User: The target is bacterial 3-deoxy-manno-octulosonate cytidylyltransferase.

Target sequence: MKTVAIIQARMNSERLPGKTLFQISGRPVLQYIIDRLIHCDGIAEIVVATSVMAENDAVDFYCIERKIACHRGPEEDVAKRFIEVLEKYGYESFVRVNGDSPLIDQRLISKGIKIFFNKNYDLVTNVFPRTYPKGQSVEVIKAESFKAAYSKMEEKDDKEHITRYFYSHSNEYEIFNFESGNYYGDIQLSVDTPRDMRVFENIIKKMDRSHWEYSYEDILRIYQNMTE

Starting nanobody binder, numbered sequentially along the chain: EVKLVESGGGLVQPGGSLRLSCAASGFTFKFAAMGWYRQTPGKQRDLVADITRFGRIDYGDSVKGRFTISRDNTKNTVYLQMNSLKPEDTAVYYCAASESGDGEYDYWGQGTQVTVSS

Computed backbone of the complex, before any changes:
Amino acid sequence: MKTVAIIQARMNSERLPGKTLFQISGRPVLQYIIDRLIHCDGIAEIVVATSVMAENDAVDFYCIERKIACHRGPEEDVAKRFIEVLEKYGYESFVRVNGDSPLIDQRLISKGIKIFFNKNYDLVTNVFPRTYPKGQSVEVIKAESFKAAYSKMEEKDDKEHITRYFYSHSNEYEIFNFESGNYYGDIQLSVDTPRDMRVFENIIKKMDRSHWEYSYEDILRIYQNMTE
Amino acid sequence: EVKLVESGGGLVQPGGSLRLSCAASGFTFKFAAMGWYRQTPGKQRDLVADITRFGRIDYGDSVKGRFTISRDNTKNTVYLQMNSLKPEDTAVYYCAASESGDGEYDYWGQGTQVTVSS
């Protein structure tokens, strides 16, 4: 079984323009995501999916320099970008990775892939319901199910938030949700605002090893020590 | 402790072939980028070939089409198949490993001599 990790990335964030390539400790936000995915067991490729708009030329150029595949597709139809990647590479499943999650724990992604591999679900997720921190979202999706769903997506929101169709039609799909055991869903580890970026920077500054060696539980310990 | 142990070097005639192997230990091989570099006396090390975790490969211009890099993650080994060897391929060949995958190689082997001569 082959699984591709697809990073959804754009420079034109409303709340934090340019965050994708903004550097923390000499490393772009996007690179933190790539680093963690490089150390993810169970994926066969990383593809950065961005739009054809000029402000994303920098993303494409960055990926070329790092030997990471970059796909450029429609600005308004995020789901179409994913469809185009799946058609080009022919993978059976994919992991949707948000470009705002530089501290994503690749071990959670590997767990989701294992669950998907052991029983062939349409979607394996940890956000339906969410118990992990924001920024630790895992969505492993069957490529055939996504392609079929895409042909039925009529709403702009389905095309923008590519897994929304599955959750709103959950009785039509085999969906498995895994949970953390404790509720951490109010903790914000994703980077949407300047405050989130400062929190992210402060977490990174507390790390004395390579950042990908830190699990979400390790990161939670660092976060909680900062806020006590 | 990280160890990279090259083997398969030796003396070969022009037009001949050799296969180099590099056995790796002390790190998680399957996540690393692996490479072969070569060095002649008085010169800096030059890229021969490297391969990322995902199988993306670069070759040095002078070896493209003649050399093939491959990896076996079950044996923690990277290989260099060298065909159509020329005298200018004479060098010490070094195995290299990058845990980060960012193209900066952290670990190096001791090298194996390849000599292409009549």
């Amino acid at each position: 079984m082959k699984t591709v990790a697809i990073i959804q990335a754009r420079m034109n964030s409303e709340r934090l323009p340019g965050k994708t390539l903004f550097q923390i400790s000499g490393r772009p936000v996007l690179q933190y995501i790539i680093d963690r995915l490089i150390h993810c067991d169970g994926i066969a490729e990383i593809v950065v999916a961005t739009s054809v708009m000029a402000e994303n030329d920098a993303v494409d150029f960055y990926c070329i320099e790092r030997k990471i595949a970059c796909h450029r597709g429609p600005e308004e139809d995020v789901a179409k970008r994913f469809i185009e990647v799946l058609e080009k590479y022919g993978y059976e499943s994919f992991v949707r990775v948000n470009g705002d999650s530089p501290l994503i724990d690749q071990r959670l992604i590997s767990k989701g892939i294992k669950i998907f591999f052991n029983k062939n679900y349409d979607l394996v997720t940890n956000v339906f319901p969410r118990t992990y921190p924001k920024g630790q979202s895992v969505e492993v999706i069957k490529a055939e199910s996504f392609k079929a769903a895409y042909s039925k997506m009529e709403e702009k929101d389905d095309k923008e938030h590519i897994t929304r169709y599955f959750y709103s039609h959950s009785n039509e799909y085999e969906i498995f949700n895994f949970e953390s055991g404790n509720y951490y869903g109010d903790i914000q580890l994703s980077v949407d605002t300047p405050r989130d970026m400062r929190v992210f920077e402060n977490i990174i500054k507390k790390m004395d090893r390579s950042h990908w060696e830190y699990s979400y539980e390790d990161i939670l310990r660092i976060y909680q020590n900062m806020t006590e | 402790e990280v160890k990279l142990v090259e083997s398969g070097g030796g003396l070969v005639q022009p037009g001949g072939s050799l296969r180099l192997s590099c056995a790796a230990s002390g790190f998680t091989f399957k996540f690393a980028a692996m490479g072969w570099y070569r060095q002649t006396p008085g010169k800096q090390r030059d890229l021969v070939a490297d391969i990322t975790r995902f199988g993306r490969i670069d070759y040095g211009d002078s070896v493209k089409g003649r050399f093939t890099i491959s990896r076996d993650n079950t044996k923690n080994t990277v290989y260099l198949q060298m065909n159509s060897l020329k005298p200018e391929d004479t060098a010490v060949y070094y195995c290299a490993a990058s845990e980060s995958g960012d193209g900066e190689y952290d670990y190096w082997g001791q090298g194996t001599q390849v000599t292409v001569s009549s």

Advisor: Every structure and binding outcome here comes from computation rather than experiment.

User: Round 1 is D50W. The binder's D50, in CDR2, forms a salt bridge with target K67. Does D50W hurt binding?

Advisor: Yes, it hurts predicted binding. The variant cannot be placed reliably on the target, so its contacts are unknown. Tryptophan removes the negative charge facing K67, which probably explains the loss.

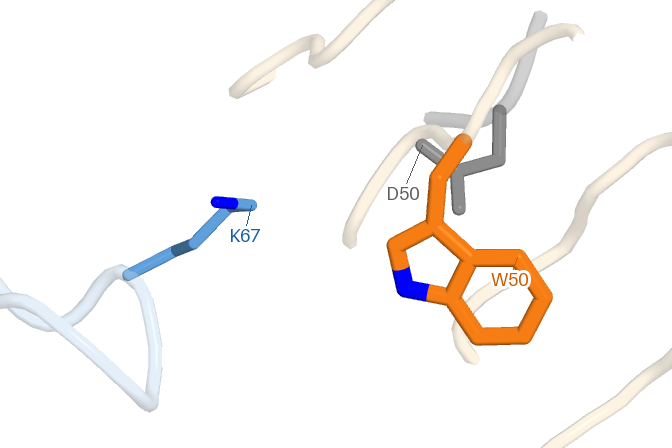
D50W near target K67, with the old side chain gray, the new one orange and the target residue blue. Only one of the repeated predictions is pictured each time, with dashes for its possible hydrogen bonds; the discussion ignores those that don't recur across predictions.

User: Round 2 replaces the same K67 partner with glutamine. Does D50Q compromise recognition of the target?

Advisor: Yes, predicted recognition is compromised, and no dependable binding mode emerges. Glutamine is polar but neutral, so together with D50W it suggests that the charge matters here.

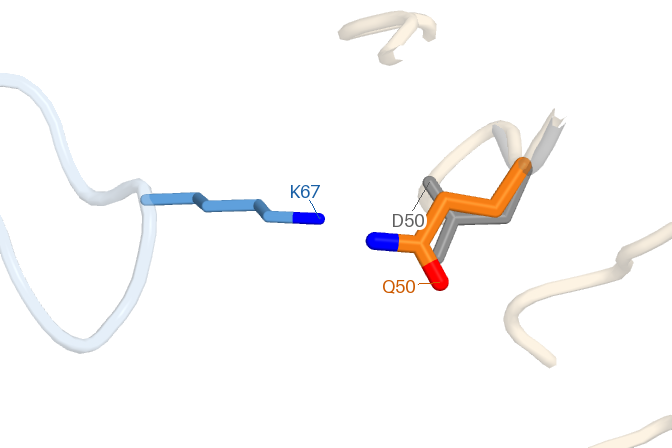
D50Q laid onto the parent's pose, beside target K67.

User: Round 3 is R53G. In CDR2, R53 hydrogen-bonds to the backbone of target L37, I38, C40 and I43 and rests against I38. What is the expected effect on binding?

Advisor: It is expected to diminish binding, and the variant's placement is uncertain. Arginine can donate hydrogen bonds to several backbone carbonyls at once, here where a target helix gives way to a loop. Glycine likely forfeits that anchor.

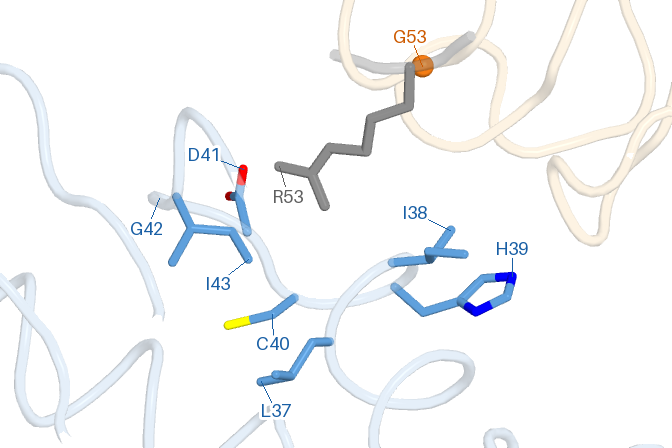
R53G laid onto the parent's pose, with target L37 through I43.

User: Round 4 is S100R+D102Y, in CDR3. S100 lies against target W212, while D102 has no consistent contact. Does the pair hurt binding?

Advisor: No, it greatly helps predicted binding, and this variant becomes the parent. R100 keeps the W212 contact despite sitting near the like charge of target R27. Y102 hydrogen-bonds to target Q31 and lies against Q31 and R66, while binder R56 stops leaning on target K67. The added CDR3 contacts may explain the gain, but neither mutation can be credited alone.

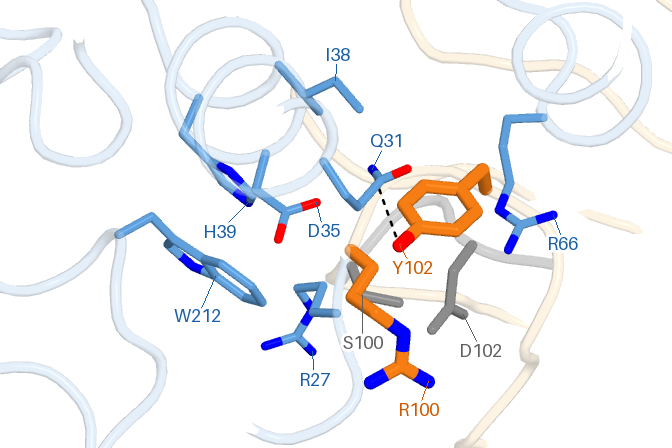
S100R+D102Y with target residues including R27, Q31, R66 and W212.

User: Round 5 is F31I+F54R. F31 in CDR1 covers target H39, C40 and D41, and F54 in CDR2 covers target I43 through I46. Does this compromise recognition?

Advisor: Yes, predicted recognition is severely compromised, with no trustworthy arrangement of the complex. Both flat rings are gone, and their replacements may fit these surfaces poorly. Their separate costs are unknown.

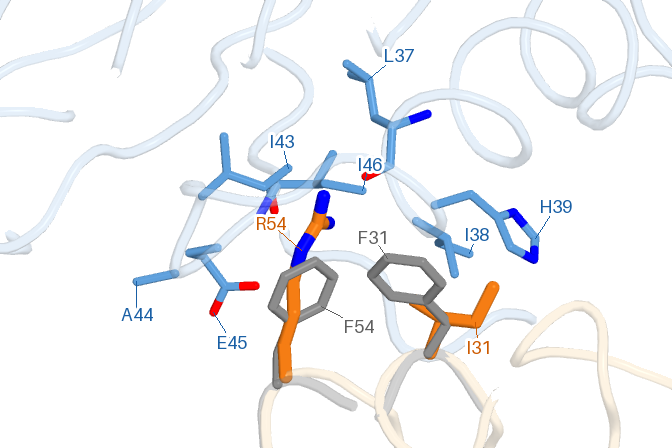
F31I+F54R laid onto the parent's pose, with target L37 through H39 and I43 through I46.

User: Round 6 is Y102V, removing the tyrosine that meets target Q31 and R66. What effect on binding is expected?

Advisor: Essentially none is expected, and the parent keeps Y102. V102 contacts target K67 instead, and binder E99 gains contact with target W212. These may compensate, or the tyrosine's hydrogen bond may contribute little.

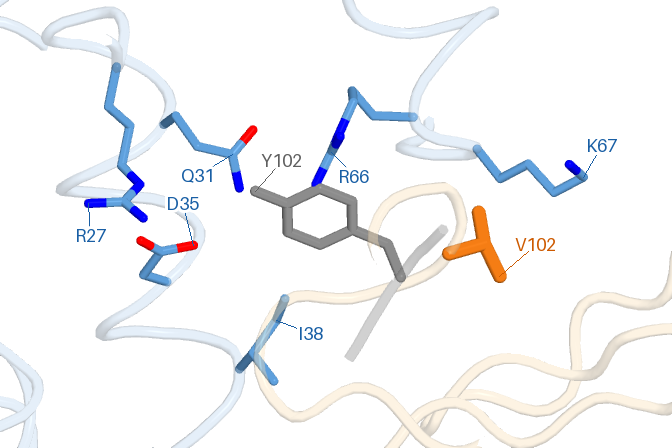
Y102V with target residues including Q31, R66 and K67.

User: Round 7 is T52Y+F54G. In CDR2, T52 sits against target K67, and F54 against target I43 through I46. Does this hurt binding?

Advisor: Yes, it badly hurts predicted binding, and the binder's position is unresolved. Glycine removes a broad hydrophobic contact, and tyrosine might crowd K67. Either or both could be responsible.

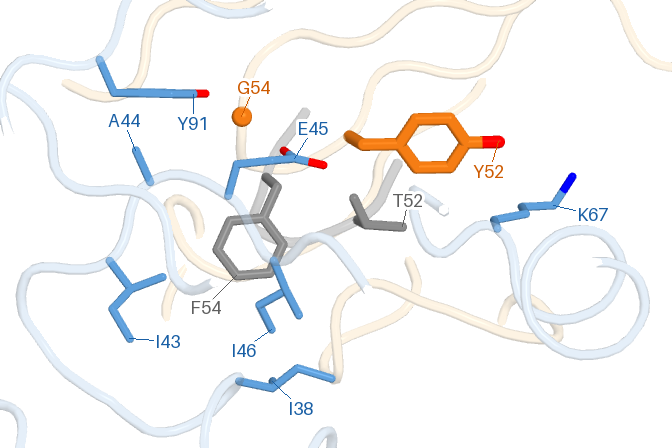
T52Y+F54G with target residues including I43 through I46 and K67.

User: Round 8 is D50T+D58H. Both CDR2 aspartates form salt bridges with target K67, and D58 also presses against it. Is recognition compromised?

Advisor: Yes, predicted recognition falls sharply, with no reliable complex to inspect. Neither replacement is acidic, so the likely cause is that K67 loses both of its charge partners.

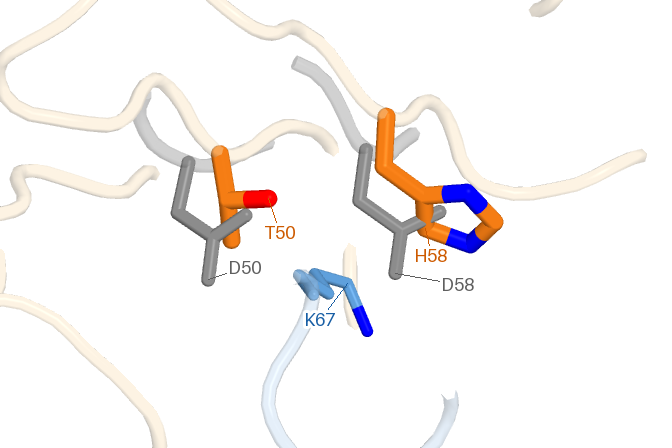
D50T+D58H beside target K67.

User: Round 9 is F54V+Y102H. The binder's F54 lies along target I43 through I46, and its Y102 meets target Q31 and R66. What is the expected effect?

Advisor: Binding is expected to diminish greatly, and the new contacts cannot be assigned. Since position 102 tolerates valine, suspicion falls on the smaller side chain at 54, although H102 is not tested alone.

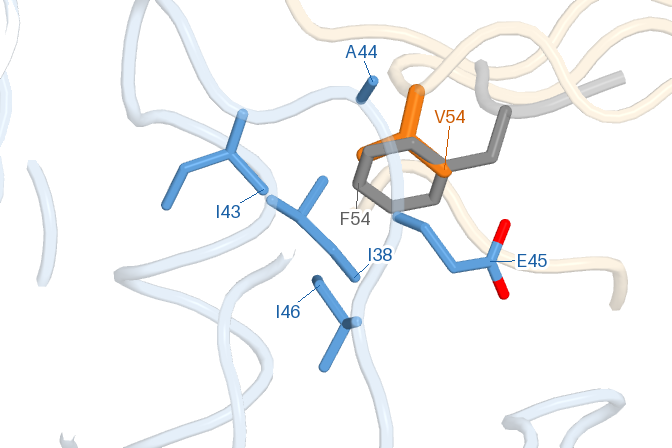
F54V with target I38 and I43 through I46.

User: Round 10 is E99R. In CDR3, E99 hydrogen-bonds through its backbone to target H39. Does E99R hurt binding?

Advisor: Yes, predicted binding weakens. R99 retains the backbone bond, and binder R100 even gains a salt bridge with target D35, so the contacts do not explain the decline.

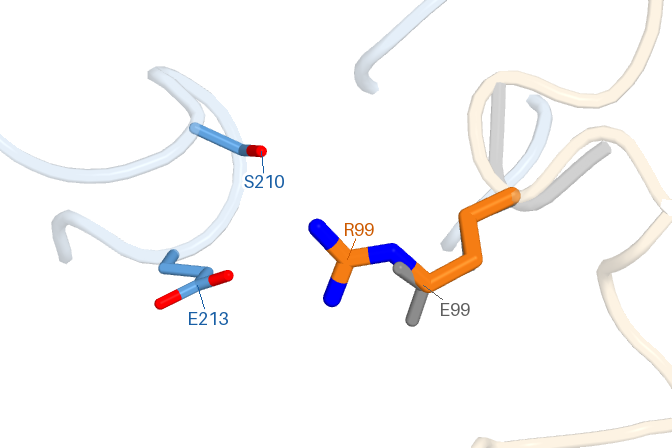
E99R with target S210 and E213.

User: Round 11 is G55E, at a CDR2 glycine with no persistent target contact. Does it compromise recognition?

Advisor: No, predicted recognition improves, and G55E joins the parent. E55 makes no persistent contact either, so there is no direct explanation. An effect on loop shape or overall charge is possible.

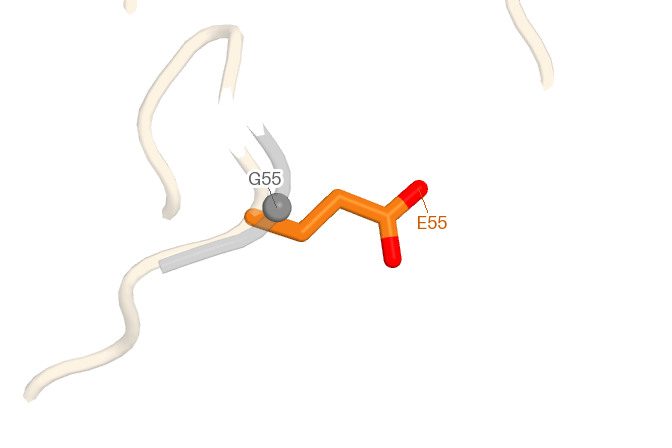
G55E, with no target residue close enough to draw.

User: Round 12 is T52D. In this parent, T52 only grazes target K67. What is the expected effect on binding?

Advisor: It is expected to diminish binding greatly. D52 has no lasting target contact, and binder R56 loses its contact with target A69. Another acid near binder D50, E55 and D58 may unsettle CDR2 through repulsion, even with a target lysine nearby.

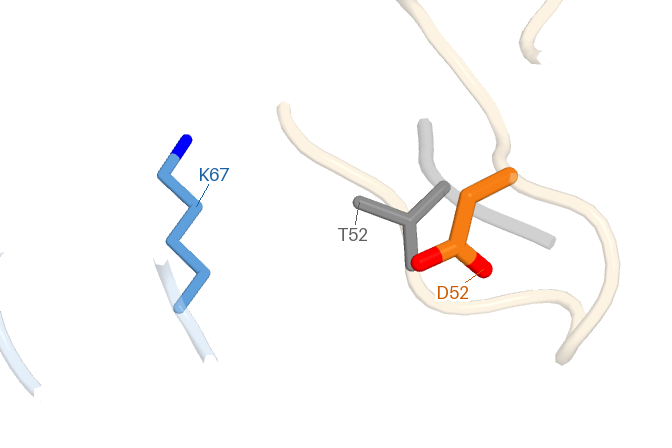
T52D beside target K67.

User: Round 13 is R53T. The binder's R53 still hydrogen-bonds to the backbone of target L37, I38, C40 and I43. Does R53T hurt binding?

Advisor: Yes, predicted binding is far weaker. T53 merely brushes I38, and the hydrogen bonds vanish. Like glycine, threonine appears to lack the reach and multiple donors this site favors.

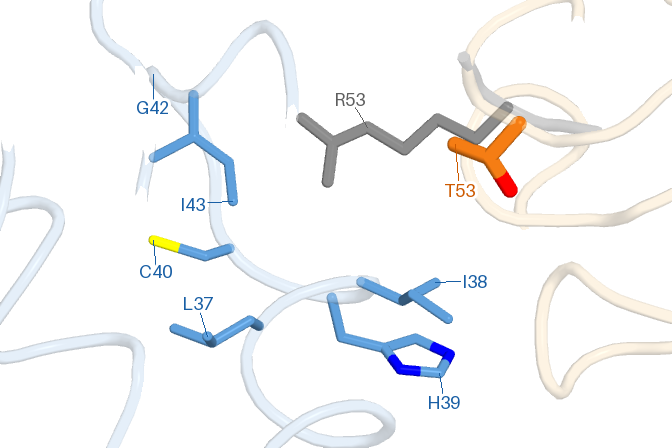
R53T with target residues including L37, I38, C40 and I43.

User: Round 14 is D50G+F54W. The binder's D50 pairs with target K67, and its F54 covers target I43 through I46. Does this compromise recognition?

Advisor: Yes, predicted recognition suffers heavily, and the docking is uncertain. Losing the salt bridge probably contributes, as with the other D50 mutations, so this does not show whether tryptophan alone would fit at 54.

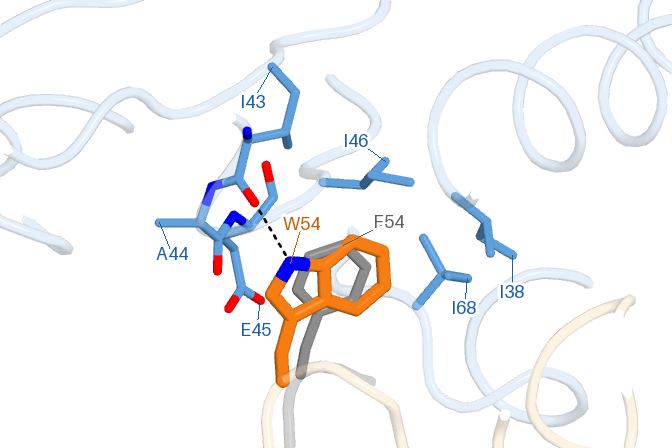
F54W with target I38, I43 through I46 and I68.

User: Round 15 is R100Y. The binder's R100 rests on target W212, close to the positive charge of target R27. What effect is expected?

Advisor: It is expected to diminish binding. Y100 contacts both R27 and W212 without the charge conflict, so the contacts leave the loss unexplained. Arginine might benefit from attraction to nearby target D35.

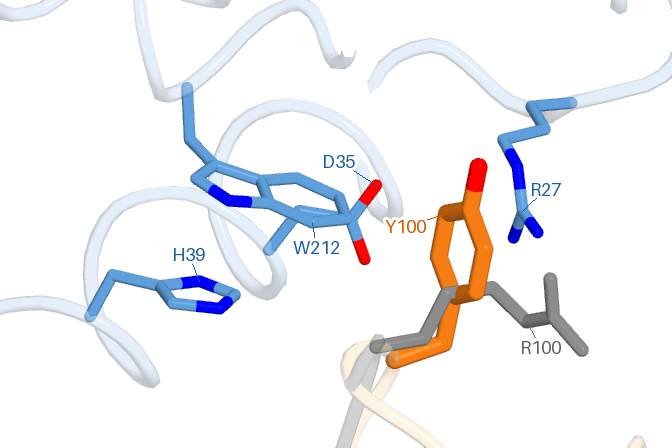
R100Y with target R27, D35, H39 and W212.

User: Round 16 is Y105P, at a CDR3 tyrosine with no regular target contact. Does it hurt binding?

Advisor: No, it helps predicted binding, and Y105P is carried forward. P105 also stays out of regular contact, but binder R100 is no longer close to target R27. Proline restricts the backbone and may shift CDR3 enough to ease that repulsion.

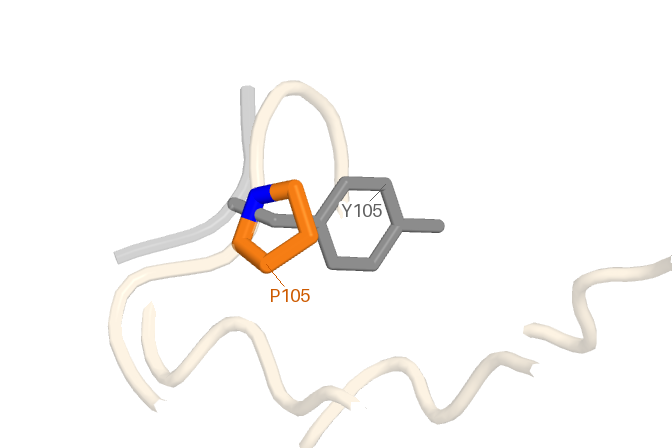
Y105P, with no target residue near enough to show.

User: Which design is best overall?

Advisor: The design with G55E+S100R+D102Y+Y105P is predicted to bind far better than the start, with moderate confidence in its modelled interface.

Its sequence: EVKLVESGGGLVQPGGSLRLSCAASGFTFKFAAMGWYRQTPGKQRDLVADITRFERIDYGDSVKGRFTISRDNTKNTVYLQMNSLKPEDTAVYYCAASERGYGEPDYWGQGTQVTVSS

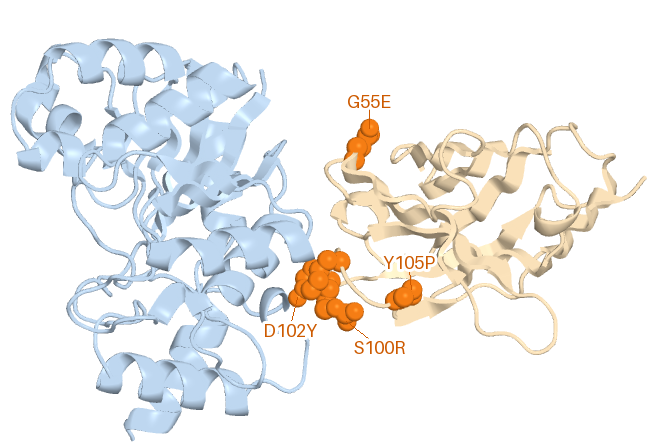
The whole final complex, with the target pale blue, the binder pale orange and the side chains that differ from the start as orange spheres.

User: What does this target want from a binder?

Advisor: The predictions favor an interface built around CDR2. Binder position 53 favors arginine, whose long side chain donates hydrogen bonds to the target backbone at I38, C40 and I43. Position 50 favors an acid facing target K67, supported by binder D58. Phenylalanines at 54 and 31 cover target I43 through I46 and H39 through D41, respectively, although the evidence for F31, F54 and D58 comes only from paired mutations. Binder K30 and R56 add salt bridges to target D41 and E45, but neither is varied.

In CDR3, the predictions favor glutamate over arginine at 99, and arginine over tyrosine at 100, against target W212. Position 102 accepts valine or tyrosine, and in the final design Y102 contacts target Q31, D35 and I38 and hydrogen-bonds to D35. Binder E55 and P105 are favored without steady contacts, so positions beside the interface matter too.

The changes to avoid, by these predictions, are neutralizing the binder's D50, shortening R53, adding aspartate at 52 and, less certainly, replacing F54.